# Substitutions in a minibinder against GlcG

The target was the GlcG protein from Pandoraea.

Target sequence: MKQIPTLEAADVRKILDAAQAEALAQQWNVSIAVVDNGAQLLGFVRLDGAAPLSAKIAVGKANTAAISRKESKFYEEVVKGGRTAFLSVPDMVVLEGGVPILVDGQCIGAVGVSGVRSDQDAQVARAGIKALADAHGLNIAL

Starting minibinder, 71 residues: HTFSPREREGVVFNLRAMLFQDLIDTGKSEEEVAADMRRAARKARGILSAADIAAFLRWLDEALEERRREQ

Backbone model:
Amino acid sequence: MKQIPTLEAADVRKILDAAQAEALAQQWNVSIAVVDNGAQLLGFVRLDGAAPLSAKIAVGKANTAAISRKESKFYEEVVKGGRTAFLSVPDMVVLEGGVPILVDGQCIGAVGVSGVRSDQDAQVARAGIKALADAHGLNIAL
Amino acid sequence: HTFSPREREGVVFNLRAMLFQDLIDTGKSEEEVAADMRRAARKARGILSAADIAAFLRWLDEALEERRREQ
């Protein structure tokens, strides 16, 4: 059996804090979710002013990235291209804004963000992942 | 293929998320986005019940109305 890193509560707090700091610096009101590599929720924040629906969307985007080990944007493009069956996958949201956390090609979790433009959602997610990478001296592909 | 209740929930939720996001991301009119979403919901007729589709269409109308009041 292969061993892979796992996110601890302190790691999740670091991701959430950095993602929130990026969103606040941009004056964006978003929901931010962190899930493990099994798409189980590890942490969440909905910033003041973020629409209530953004909470479930952020979690769904994180789930897509964790399960697929790809950015959720990939599945948005696939659905736009006509492969609509992906709309039916439970607990997945097929919209840009979910980014997997890949360490040496291994998915250890994902971050999902919702509330602003989808590319801005992904920017917030990447800011959280970058802070995790910097804290551990990791070279995480973004 | 017969979709499970969870798969049907997934379709409905993704349609809601797509409306939310398209209104943020695009310069499309609310009418154009709504028309696209109504077409998507109706194409899911073999998967979703008529009641589920009707509930989604009511929700879409309410969501668009709420958005207009916030302007």
């Amino acid at each position: 059996m292969k061993q892979i890193p796992t996110l601890e509560a302190a790691d999740v707090r670091k991701i959430l804090d950095a993602a929130q700091a990026e969103a606040l610096a941009q004056q964006w009101n978003v929901s931010i979710a962190v899930v493990d590599n099994g798409a189980q929720l590890l942490g969440f924040v909905r910033l003041d002013g973020a629409a209530p629906l953004s909470a479930k969307i952020a979690v769904g985007k994180a789930n897509t990235a964790a399960i697929s080990r790809k950015e959720s944007k990939f599945y948005e493009e696939v659905v736009k291209g006509g492969r609509t069956a992906f709309l039916s996958v439970p607990d997945m949201v097929v919209l840009e804004g979910g980014v997997p956390i890949l360490v040496d090609g291994q998915c250890i979790g994902a971050v999902g963000v919702s509330g602003v433009r989808s590319d801005q959602d992904a920017q917030v997610a990447r800011a959280g992942i970058k802070a995790l990478a910097d804290a551990h001296g990791l070279n995480i592909a973004l | 293929h017969t979709f499970s209740p969870r798969e049907r929930e997934g379709v409905v939720f993704n349609l809601r998320a797509m409306l939310f996001q398209d209104l943020i991301d695009t310069g499309k009119s609310e009418e154009e986005v709504a028309a696209d979403m109504r077409r998507a919901a109706r194409k899911a007729r073999g998967i979703l019940s008529a009641a589920d589709i009707a509930a989604f269409l009511r929700w879409l109308d309410e969501a668009l109305e709420e958005r207009r009041r916030e302007q």

All structures and outcomes here were computed predictions, not measurements.

## Trial 1: D25Y

Binder D25, on helix 1, hydrogen-bonded to both the backbone and the side chain of target S118. Per the model, D25Y probably lowered affinity relative to the starting design, which remained the running best. Tyrosine lay against target R117 without either bond, and binder Q21 lost its bond to target V116. The ring was apparently a poor trade for these polar contacts.

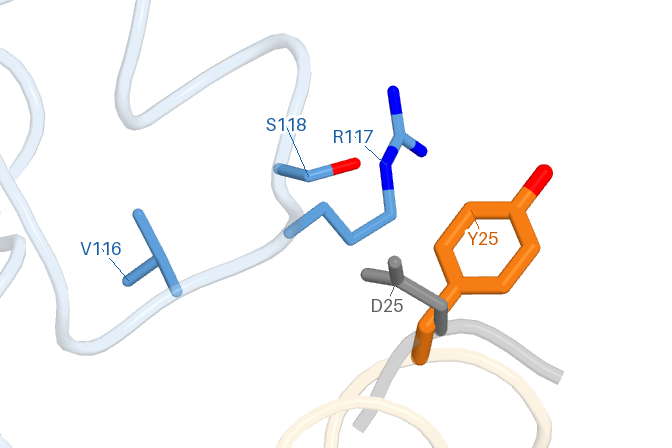
D25Y beside target V116, R117 and S118, with the old side chain gray, the new one orange and target residues blue. Dashes in these pictures mark polar contacts in a single prediction; the discussion ignores those that don't recur across predictions.

## Trial 2: Q21F

Binder Q21, a turn earlier, touched target L95 and S118 and hydrogen-bonded to the V116 backbone. Predicted binding after Q21F was much weaker. The binder could not be placed reliably, so its contacts were unknown. Phenylalanine may have been too bulky, and its ring could not replace the amide's hydrogen bond.

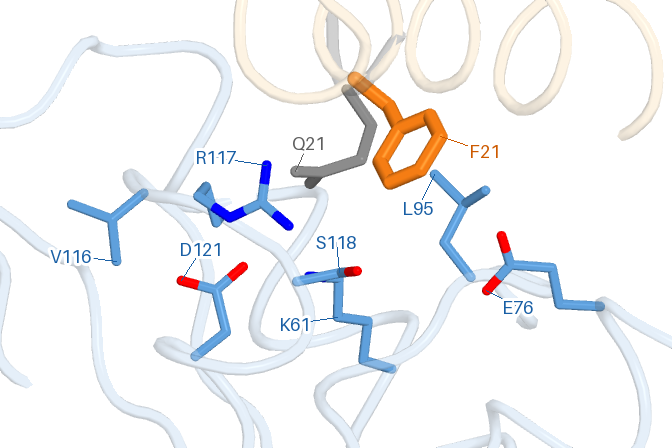
Q21F among target residues including L95, V116 and S118.

## Trial 3: I24D

Binder I24, on helix 1, rested against target V116 and R117. After I24D, the binder was expected to lose affinity relative to the running best. Aspartate only grazed target G115, V116 and R117. Binder M18 and Q21 gained contacts, but F20 left target A51, S54 and I57. Nonpolar packing seemed more useful here than a negative charge near the arginine.

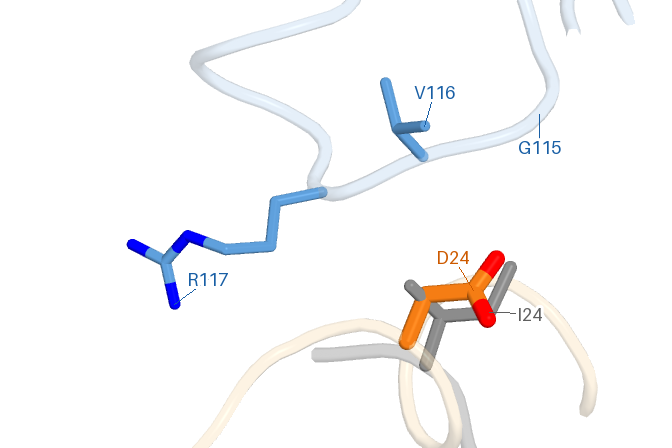
I24D with target G115, V116 and R117.

## Trial 4: R6G

Binder R6, early in helix 1, lay against target P90 and formed a salt bridge with D91. The model suggested that R6G reduced affinity. Glycine made only faint contact with target S88 and P90. Losing the charge pair and packing was the likely cause, perhaps compounded by glycine's tendency to loosen helices.

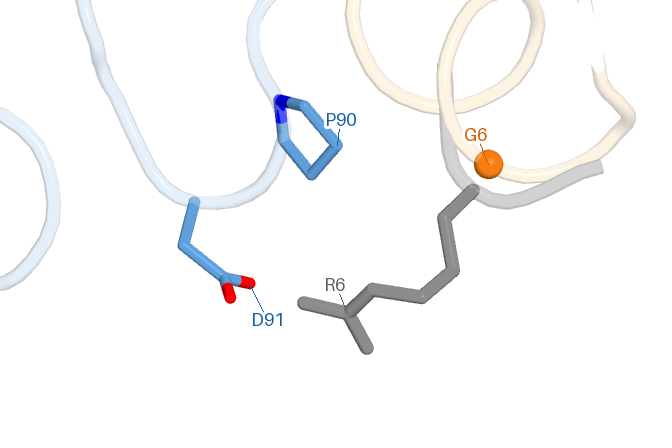
R6G next to target P90 and D91.

## Trial 5: N14Q

Binder N14, on helix 1, hydrogen-bonded to the backbone of target L87, M92 and V94 and packed against L87. Computed binding after N14Q was weaker. Glutamine touched target L87, V93 and V94 but kept only the bond to V94. Its extra methylene probably carried the amide out of register with the loop.

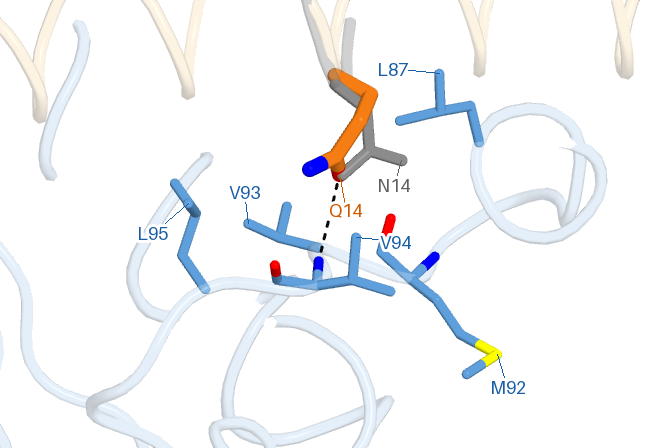
N14Q near target L87, M92, V93 and V94.

## Trial 6: F13W

Binder F13, on helix 1, nestled among target L53, K56, I57 and V93. After F13W, the binder showed a predicted loss in affinity. Tryptophan met the same residues, while binder F20 lost touch with target G115. The contacts did not clearly explain the loss, though the larger ring may have fitted less well.

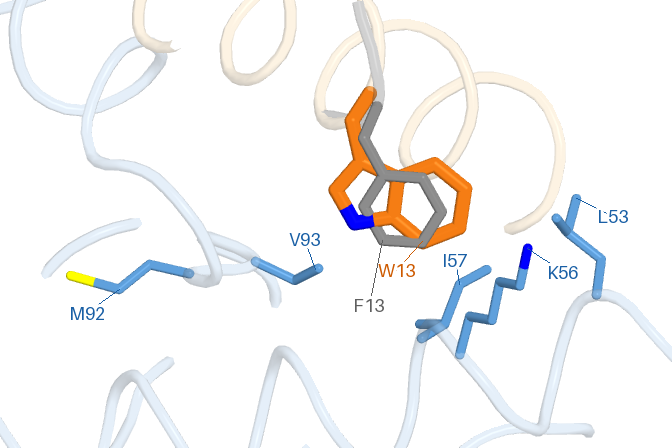
F13W among target L53, K56, I57 and V93.

## Trial 7: Q21W

In the running best, binder Q21 still bonded to the target's V116 backbone and touched L95 and S118. Per the model, Q21W probably lowered affinity sharply. No dependable bound structure emerged. As with phenylalanine, a rigid aromatic group seemed unsuited to a site that accommodated a slender, polar side chain.

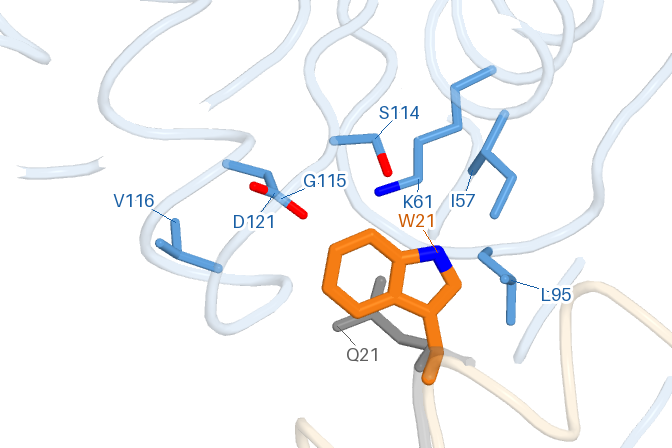
Q21W with target residues including K61, L95 and V116.

## Trial 8: E7P

Binder E7, near the start of helix 1, contacted target P90. Modelled binding after E7P was weaker. Proline touched target S88 instead. Giving up the P90 contact may have mattered, and proline may also have constrained the helix unfavorably.

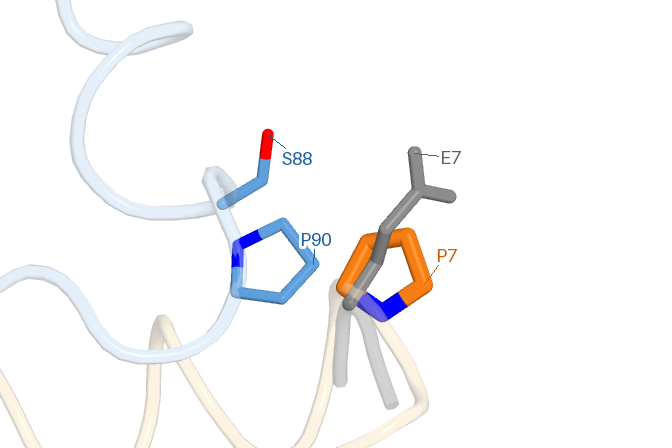
E7P beside target S88 and P90.

## Trial 9: F3T

Binder F3, in the loop before helix 1, leaned on target S88. After F3T, predicted affinity was about level with the running best, and the substitution was not kept. Threonine had no lasting target contact, while binder I47 now reached target S88. Either the ring contributed little or I47 compensated for it.

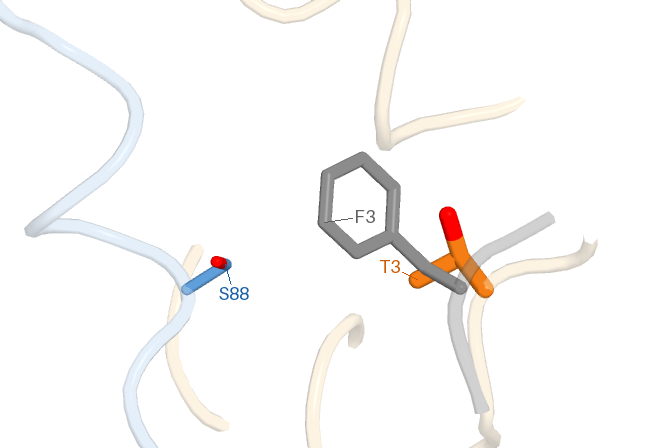
F3T next to target S88.

## Trial 10: N14M

Binder N14 held the target backbone at L87, M92 and V94 through hydrogen bonds. According to the model, N14M probably decreased affinity. Methionine spread across target L87, V93, V94 and L95 but formed no hydrogen bonds. Broader nonpolar contact apparently could not replace the amide's pairing with the backbone.

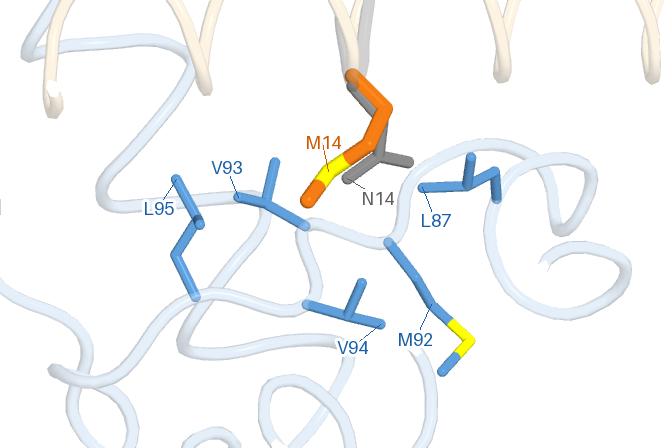
N14M near target L87, V93, V94 and L95.

## Trial 11: A17Y

Binder A17, midway along helix 1, sat against target I57. Predicted binding after A17Y was far weaker. The complex was too uncertain to read contacts from. The helix probably approached the target too closely here to leave room for tyrosine.

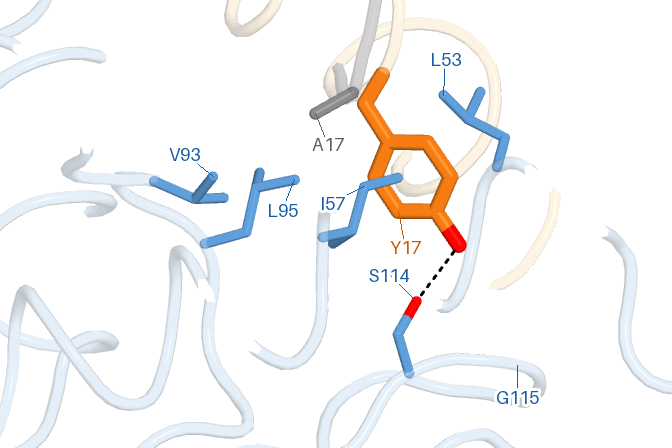
A17Y among target residues including I57, V93 and L95.

## Trial 12: V11A

Binder V11, on helix 1, touched target L87 and S88 and shared a backbone-to-backbone hydrogen bond with L87. After V11A, the binder showed a large predicted gain in affinity and became the running best.

Alanine kept the bond and the packing with target L87. Binder L15 now also reached that leucine, and binder M18 met target K80 and L95, while binder F20 withdrew from target A51, S54 and I57. A single methyl group may have suited this close approach better than valine's pair, letting the helix settle differently.

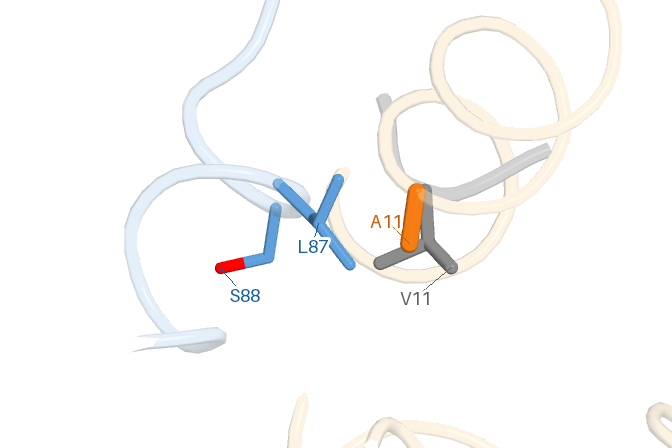
V11A beside target L87 and S88.

## Trial 13: N14H

With V11A in place, binder N14 bonded to the backbone of target L87, M92 and V94 and touched L87 and V94. Per the model, N14H probably lowered affinity greatly. Histidine contacted target L87, V93 and V94 but bonded only to V94, and binder L15 and M18 lost their new contacts. Like glutamine and methionine, it seemed unable to reproduce asparagine's bonding geometry.

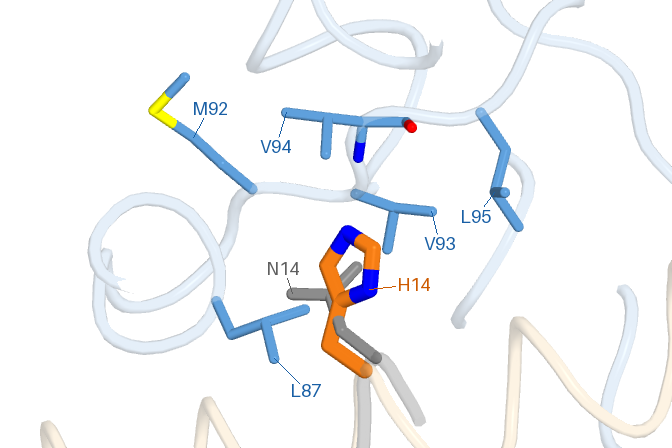
N14H near target L87, M92, V93 and V94.

## Trial 14: A11S

Binder A11 packed against target L87 and bonded to it through the backbone. Computed binding after A11S was much weaker. Serine kept that bond and added one to the target's S88 backbone, but neither it nor binder L15 packed against target L87, and binder M18 left target K80. The added hydrogen bond apparently did not repay the loss of the methyl's nonpolar contact.

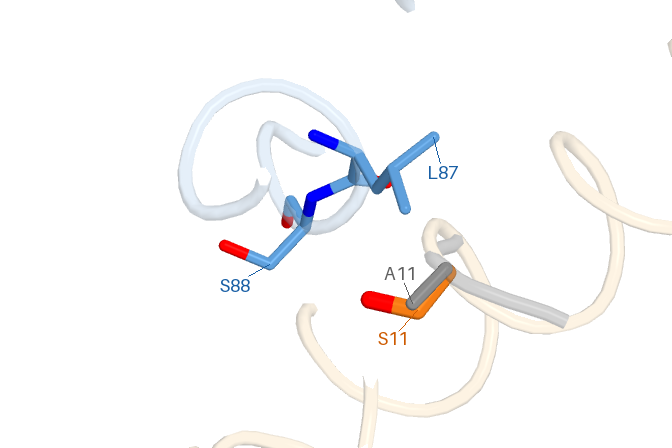
A11S with target L87 and S88.

## Trial 15: L15N

Binder L15, on helix 1, lay against target L87. After L15N, the binder was expected to show a large loss in affinity relative to the running best. Asparagine only brushed target L87, and binder A11 stopped packing there too. A polar amide was probably a poor partner for this hydrophobic side chain.

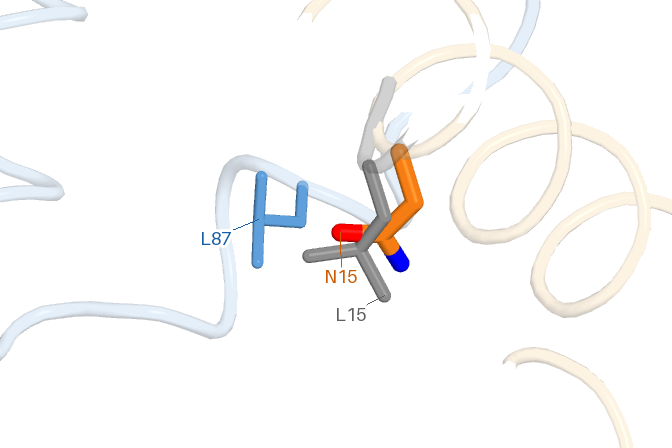
L15N next to target L87.

## Trial 16: E7L

In the running best, binder E7 touched both target S88 and P90. The model indicated that E7L cut affinity substantially. Leucine retained only the S88 contact, and binder F3, L15 and M18 lost contacts with target S88, L87 and K80, respectively. Both proline and leucine had given up target P90, suggesting that glutamate's reach helped position this end of the helix.

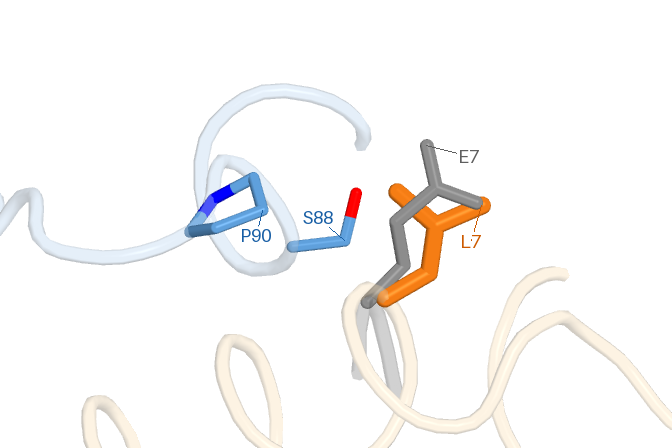
E7L beside target S88 and P90.

## Trial 17: A11T

Binder A11 offered target L87 a methyl group and a backbone hydrogen bond. Predicted binding after A11T was about the same, so alanine stayed. Threonine preserved both interactions, perhaps because it, unlike serine, carried a methyl. Binder L15 lost target L87 and binder M18 lost target K80 and L95 at no evident cost, so those contacts alone did not explain the outcomes at position 11.

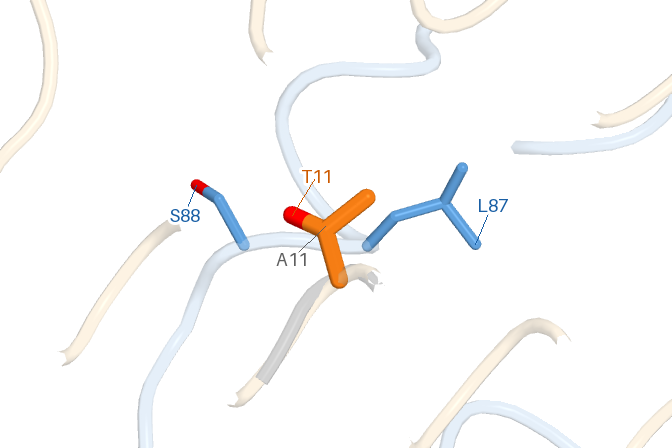
A11T near target L87 and S88.

## Trial 18: G10N

Binder G10, on helix 1, scarcely reached target L87. After G10N, the binder showed a predicted gain in affinity over the running best, and the substitution was carried forward with V11A. Asparagine hydrogen-bonded to the backbone of target L87, V89, D91 and M92 and packed against S88 and P90. Its amide probably satisfied loop backbone groups that glycine could not engage.

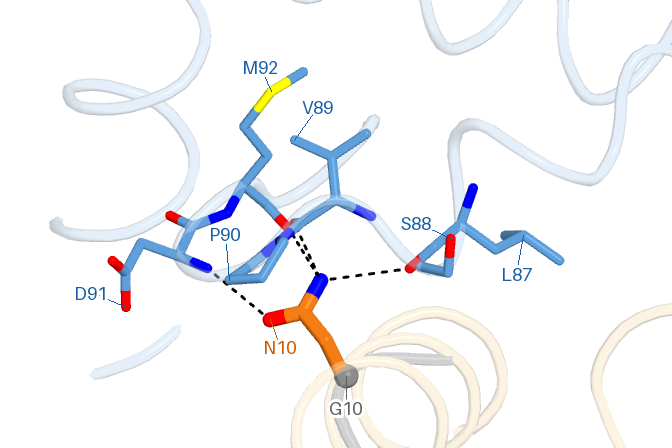
G10N alongside target residues L87 through M92.

## Trial 19: A44R

Binder A44, on helix 2, made only marginal contact with target T84 and L87. Per the model, A44R probably lowered affinity markedly, and it was not kept. Arginine packed against both residues, and binder N10 and I24 gained contacts. However, binder N14, L15 and M18 lost packing with target V94, L87 and K80, respectively. The long side chain may have crowded target L87 and shifted helix 1.

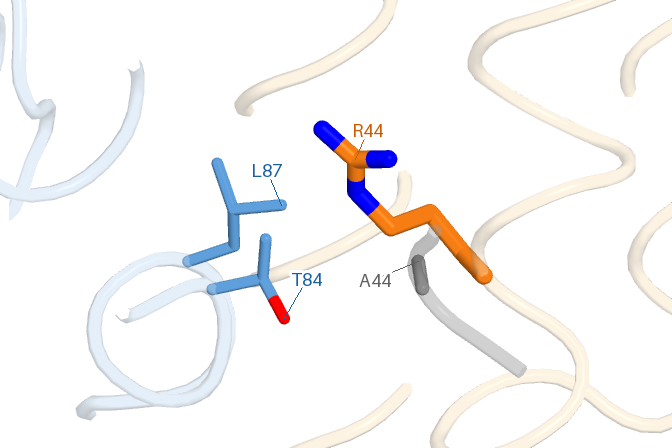
A44R with target T84 and L87.

## The final design

The best design overall carried V11A and G10N, and was predicted to bind much more strongly than the starting design.

Final sequence: HTFSPRERENAVFNLRAMLFQDLIDTGKSEEEVAADMRRAARKARGILSAADIAAFLRWLDEALEERRREQ

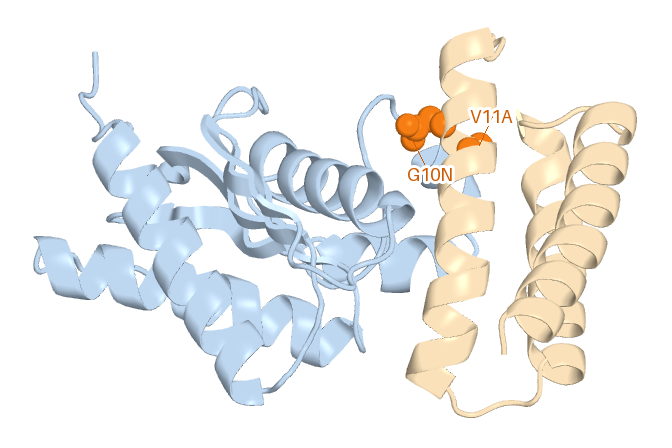
The final complex, with the target pale blue, the binder pale orange and the side chains from G10N and V11A as orange spheres.

## What this target wants from a binder

The predictions favored an interface carried by helix 1, with short amides bonding to the target backbone between L87 and V94. Asparagine served at binder positions 10 and 14, and at 14 it outperformed glutamine, methionine and histidine. The side chain of target L87 favored nonpolar partners: alanine or threonine at binder position 11, rather than valine or serine, and leucine at 15.

Nearby, the model preferred binder R6 paired with target D91, binder E7 against target P90, and phenylalanine over tryptophan at binder position 13. Farther along the helix, it favored the hydrogen bonds of binder Q21 and D25 to target V116 and S118, with nonpolar binder I24 against target R117. Binder F3 tolerated threonine.

The predictions argued against aromatic rings at binder positions 17, 21 and 25, arginine at 44, and polar replacements at 15 and 24. Added bulk did not help where it displaced hydrogen bonds to the target's backbone.